Engineer: The target is the lipoic acid-binding regulatory protein from Thermodesulfobacteriota: MTDSSADNSTGTPCRPEINYPCIWEYRVIGTDRQRLTEIIMSACEPAVPTIRDGNRSSQGRYCSVNATVEVSSEDMRLAIFARISNNPEIKLVI

The starting nanobody, numbered sequentially, is: QVQLVESGGGLVQPGRSLRLSCAASGYISSFKFTAWYRQAPGKQRELVASIFDDGDTLYADSVKGRFTISRDNGKNTVYLQMNSLKPEDTAVYYCNVGAREYWGQGTQVTVSS

Here is the predicted structure of the unmutated complex.
């Protein structure tokens, strides 16, 4: 049987198609909340994200910061992701 | 290329427990990050719990206190212990090591009376 979902042998159902422009959320994890905020703000320029503090890790080593921002294209969404994730102060971007 | 296999899902009543397993083809201890995500129908995939290479953990507010992520290096497996399950926990659960383009098939968890 070959339907549109038959290609899930290498993965789960694909993410829903993204319609731009849209509001996108980045979850950013590192050790210094103020630095995370600064890095996110810089990565999103000229767009201005809404920043919300996220949870602290169980042992307190990591903090998370959530950022929402309007992205006009997939190129923009991926460029912001890359600028944040390539910064060595960042543990992880989701 | 890393291959991840999720298992342990099922149909359970509210208040019950399940333990999910994520078995990896490579050494799990060599990854900086392993996490469980979930996706309910019509919703975006959301992060549920994370375990970092140093053993620290991070949880979504909706599961904190109920779910526990852990790693067994001897079995090359990451677990998600899910206690006090609620209907809103119903979703397909996935594990991932940060490779956003590589997802397993997931394991279905359904919490319903």
């Amino acid at each position: 049987m070959t339907d549109s979902s038959a290609d899930n042998s290498t993965g789960t159902p694909c993410r829903p198609e993204i319609n731009y422009p849209c509001i996108w959320e980045y979850r950013v994890i590192g050790t210094d909340r103020q630095r995370l905020t600064e890095i996110i703000m810089s990565a999103c320029e000229p767009a201005v994200p809404t920043i919300r503090d996220g949870n602290r890790s169980s042992q307190g080593r990591y903090c998370s910061v959530n950022a929402t921002v309007e992205v006009s294209s997939e190129d923009m969404r991926l460029a912001i992701f890359a600028r944040i994730s390539n910064n060595p102060e960042i543990k992880l971007v989701i | 290329q890393v291959q991840l296999v999720e298992s342990g899902g099922g149909l359970v009543q509210p208040g019950r427990s399940l333990r999910l397993s994520c078995a990896a083809s490579g050494y799990i201890s060599s990854f900086k990050f392993t996490a469980w995500y979930r996706q309910a129908p019509g919703k975006q995939r959301e992060l549920v719990a994370s375990i970092f290479d140093d053993g620290d953990t991070l949880y979504a507010d909706s599961v904190k206190g109920r779910f526990t992520i852990s790693r067994d290096n001897g079995k090359n497996t990451v677990y998600l212990q899910m206690n006090s399950l609620k209907p809103e926990d119903t979703a397909v659960y996935y594990c991932n090591v940060g490779a956003r383009e590589y997802w397993g098939q997931g394991t279905q968890v359904t919490v319903s009376s």

Analyst: None of these binders has been made or tested, so all structures and outcomes are predictions.

Engineer: What do binder mutations D56S and R100M do?

Analyst: D56 hydrogen-bonds to target S57 and the backbone of S58, Q59 and R61, while R100 rests on target F81. The variant scores far below the start, with no reliable pose. Serine may be too short to reach across that loop, though R100M could contribute.

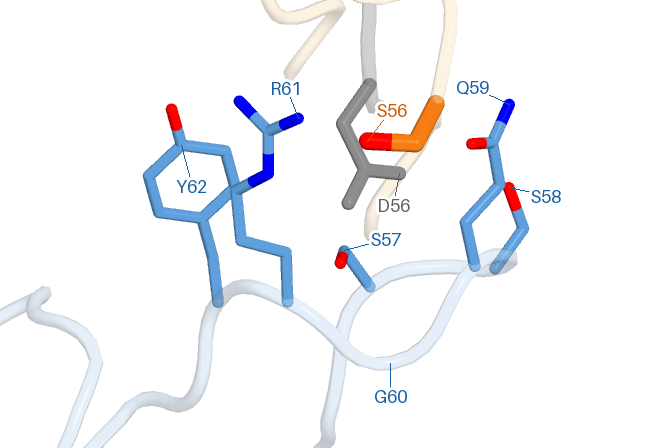
D56S beside target S57 through Y62, with the old side chain gray, the new orange and target residues blue. Here and below, any dashes link polar atoms that lie close in one sampled model; the description keeps to bonds found in a majority of the models.

Engineer: And F52K with T57N?

Analyst: F52 packs against target I29, Y62 and K91, and T57 hydrogen-bonds to target S58. The pair ranks far worse, leaving placement uncertain. A positive charge beside target K91 is one plausible cause.

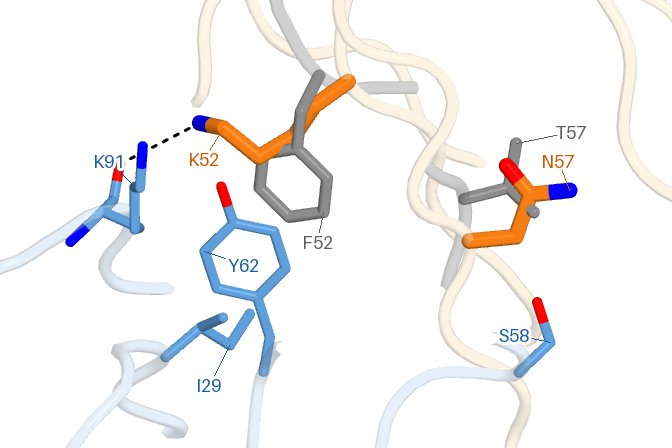
F52K and T57N with target I29, S58, Y62 and K91.

Engineer: What about D56Q and L58R?

Analyst: D56 holds the target loop, and L58 lies against target I29, N55 and S57. The calculation strongly disfavors this variant and settles on no pose. Glutamine may fit the loop poorly, or arginine may not suit nonpolar I29.

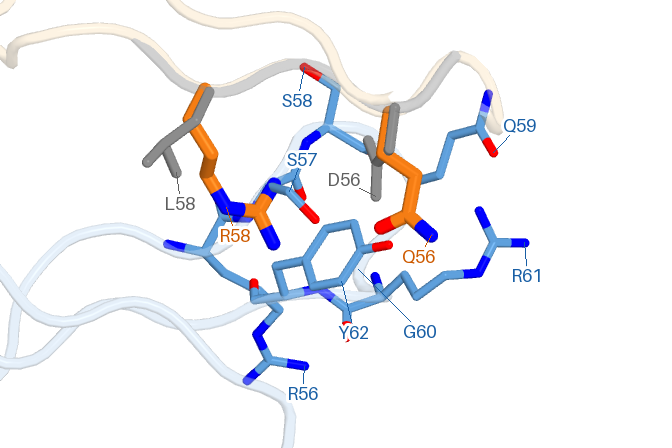
D56Q and L58R overlaid on the earlier pose, with target R56 through Y62.

Engineer: How do F33Y, G55Y and L58N fare?

Analyst: F33 touches target L92, G55 grazes target Q59, and L58 covers target I29. They come out far behind in the prediction, without a dependable pose. Losing hydrophobic cover on I29 may matter, but no mutation is isolated.

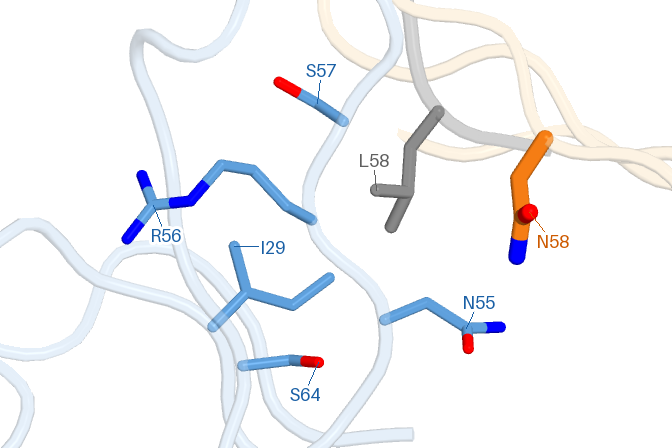
L58N with target I29, N55, R56, S57 and S64.

Engineer: Suppose G55E, D56S and R100H go together?

Analyst: G55 sits by target Q59, D56 bonds to that same loop, and R100 meets target F81. This ranks far worse, and its placement is unresolved. The recurrence of D56S casts suspicion on losing the aspartate.

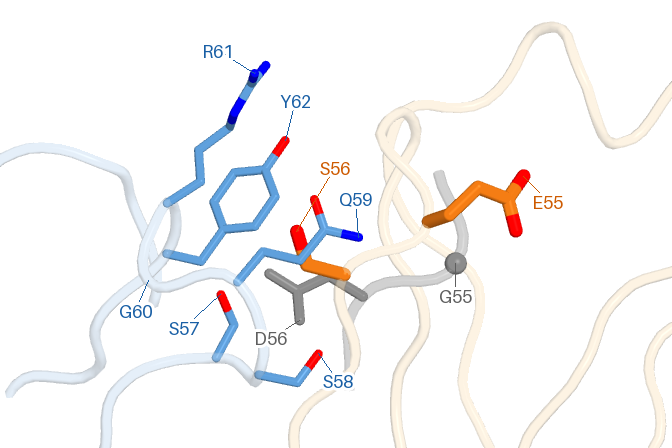
D56S and G55E beside target S57 through Y62.

Engineer: What of F33L, F52Y and D54S?

Analyst: F33 contacts target L92, and F52 target I29, Y62 and K91. D54 forms a salt bridge with target R61 and a hydrogen bond with Y62. The variant is inferior by the score, with no trustworthy pose. Serine cannot keep that salt bridge, which may contribute.

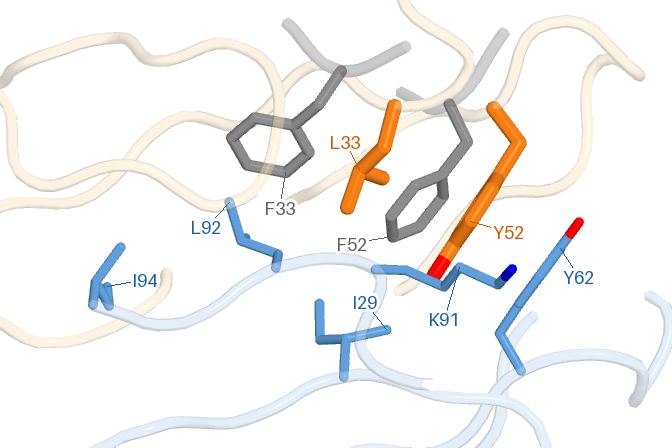
F52Y and F33L with target I29, Y62, K91, L92 and I94.

Engineer: And L58F with R100P?

Analyst: L58 touches target I29, N55 and S57, and R100 touches target F81. This variant scores above the start and becomes the incumbent. In a shifted pose, F58 spreads across target R27, I29, N55, R56 and S64. P100 still meets F81, and binder Q39 gains target P16. The broader ring probably fills its site better, although proline may share the credit.

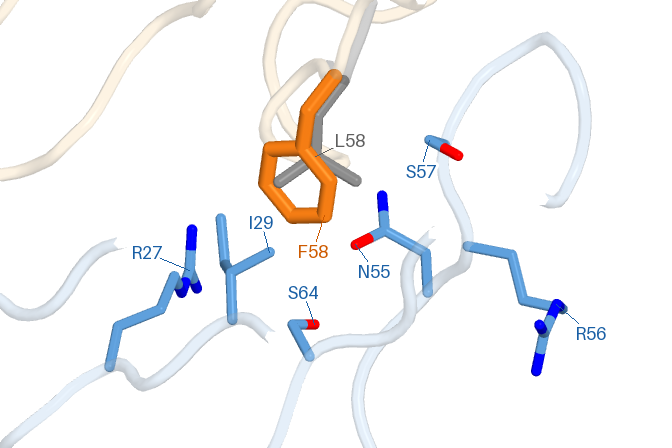
L58F with target R27, I29, N55, R56, S57 and S64.

Engineer: On that background, what do S50Y, D53N and D56N do?

Analyst: S50 brushes target L92, D53 pairs with target K91, and D56 bonds to the target loop. The result falls far behind the incumbent in the prediction, with no clear pose. Asparagine keeps aspartate's size but loses its charge, suggesting that the carboxylates matter, though tyrosine could also crowd the interface.

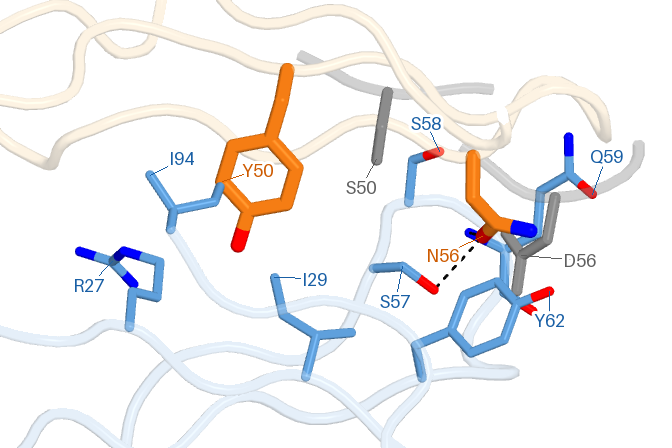
D56N and S50Y with target R27, I29, S57 through Q59, Y62 and I94.

Engineer: How about K32N and T34M?

Analyst: K32 only skims target I90 and K91, and T34 has no lasting contact. The pair ranks worse. Neither new residue engages the target steadily, but the pose moves, giving binder F33 and F58 extra packing while binder Y59 loses its backbone bond to target N55. The contacts offer no direct explanation.

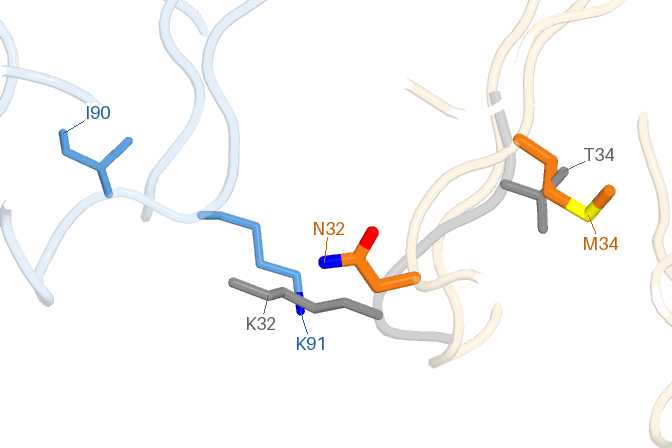
K32N and T34M with target I90 and K91.

Engineer: What happens with F52R, D54T and F58E?

Analyst: F52 lies on target I29, Y62 and K91, D54 pairs with target R61, and F58 covers the patch around I29. The variant is heavily disfavored by the calculation and cannot be placed reliably. Swapping both rings for charged groups while removing a salt bridge likely costs too much.

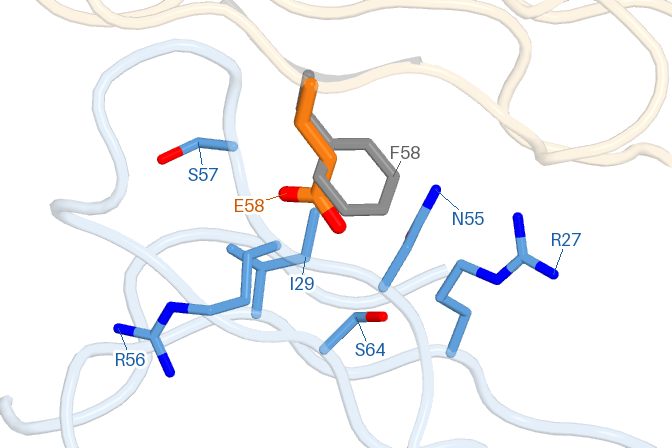
F58E overlaid on the earlier pose, with target R27, I29, N55 through S57 and S64.

Engineer: And F52L with G55D?

Analyst: F52 contacts target I29, Y62 and K91, while G55 scarcely reaches target Q59. These come out ahead in the prediction, and both carry forward. L52 keeps only Y62, and D55 still just grazes Q59. The pose shifts, bringing binder F33 onto target I94 and binder F58 onto Y62, while binder Y37 and Q39 lose their contacts. A smaller side chain may let neighbors settle, or the added acid may suit nearby target R61.

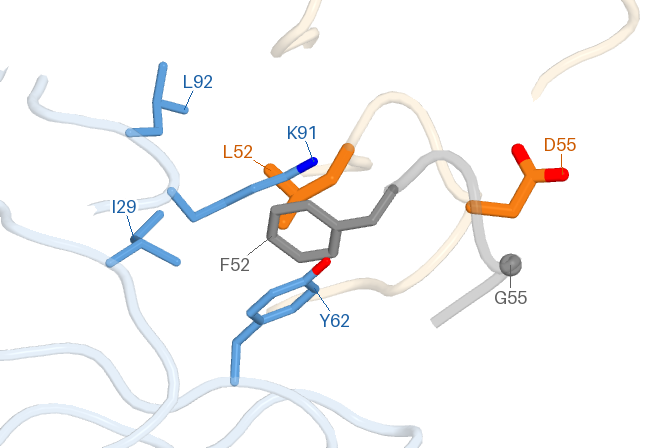
F52L and G55D with target I29, Y62, K91 and L92.

Engineer: What do T57S, A99V and P100F change?

Analyst: T57 bonds to target S58 through backbone and side chain. Neither A99 nor P100 has a steady contact in the incumbent. The variant is superior by the score and replaces it. S57 preserves the bonds, V99 packs against target L92 and I94, and F100 brushes I94. As the pose adjusts, binder D55 and D56 gain hydrogen bonds to the target loop. Valine's hydrophobic packing is a plausible reason, though not isolated.

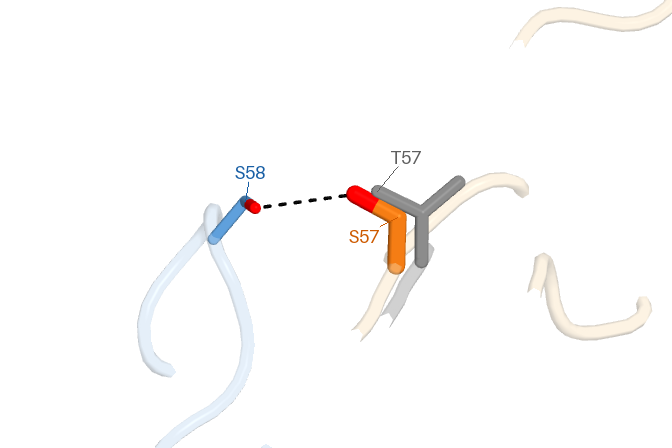
T57S with target S58.

Engineer: How do D54G and D56L do?

Analyst: D54 engages target R61 and Y62, and D56 bonds along the target loop. This scores far below the incumbent, with no credible pose. Neither replacement offers side-chain hydrogen bonds, which probably explains the drop.

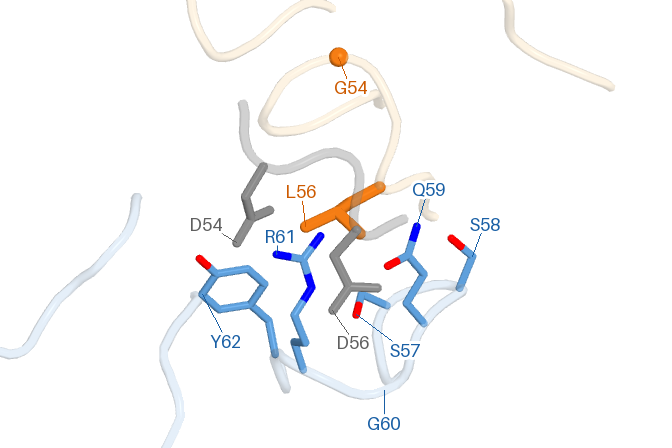
D56L and D54G beside target S57 through Y62.

Engineer: What about L52F, D54Y and S57G?

Analyst: L52 touches target Y62, D54 engages target R61 and Y62, and binder S57 bonds to target S58. The combination ranks far worse. In a shifted pose, F52 adds target K91 and L92, Y54 loses steady contact, and G57 keeps only backbone bonds. Binder D55 takes over R61, while binder D53 leaves K91 for Y62. The extra packing apparently cannot offset the disrupted polar network.

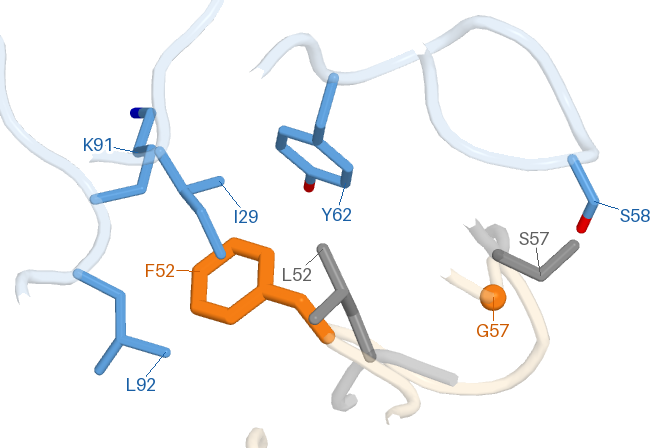
L52F and S57G with target I29, S58, Y62, K91 and L92.

Engineer: And L52R with Y59N?

Analyst: L52 rests on target Y62, and Y59's backbone bonds to target N55. The calculation strongly disfavors the pair, leaving the pose undetermined. As with earlier basic residues at 52, repulsion from target K91 is possible.

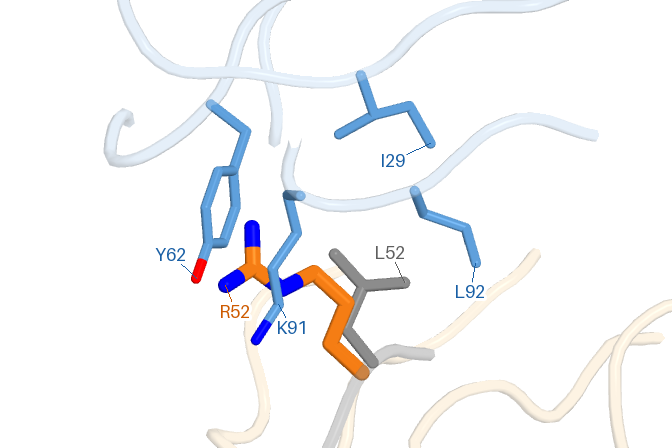
L52R overlaid on the earlier pose, with target I29, Y62, K91 and L92.

Engineer: How do F33L, L52Y and Y59H compare?

Analyst: F33 covers target L92 and I94, L52 meets target Y62, and Y59 bonds to target N55. They come out far behind in the prediction, with no firm placement. F33L and tyrosine at 52 also appeared together in an earlier losing variant, so either may fit poorly.

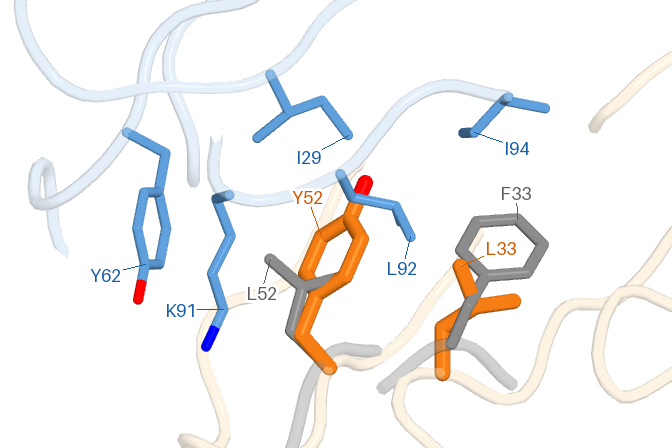
L52Y and F33L overlaid on the earlier pose, with target I29, Y62, K91, L92 and I94.

Engineer: Which design is best overall?

Analyst: The incumbent, carrying F52L, G55D, T57S, L58F, A99V and R100F, ranks far better than the start and has a confidently predicted interface: QVQLVESGGGLVQPGRSLRLSCAASGYISSFKFTAWYRQAPGKQRELVASILDDDDSFYADSVKGRFTISRDNGKNTVYLQMNSLKPEDTAVYYCNVGVFEYWGQGTQVTVSS

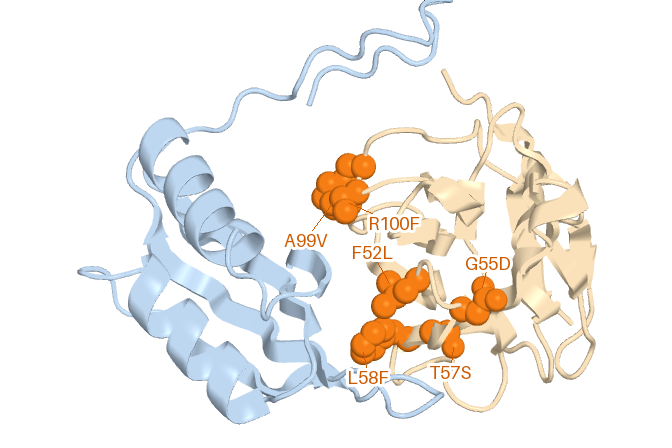
The final complex, with the target pale blue, the binder pale orange and side chains changed from the start as orange spheres.

Engineer: What does this target want from a binder?

Analyst: The predictions favor an acidic CDR2, with D53 facing target K91, D54 engaging target R61 and Y62, and D56 bonding to the loop's backbone. Serine or threonine at binder 57 bonds to target S58, while binder Y59 and D61 hold target N55.

They also favor hydrophobic support: phenylalanine at 58 over target I29 and its neighbors, leucine at 52 against target Y62, and F33 and V99 on target L92 and I94. They disfavor replacing D54 or D56, a positive charge at 52, and polar or charged residues at 58. Because every variant combines mutations, these single-position preferences remain inferences.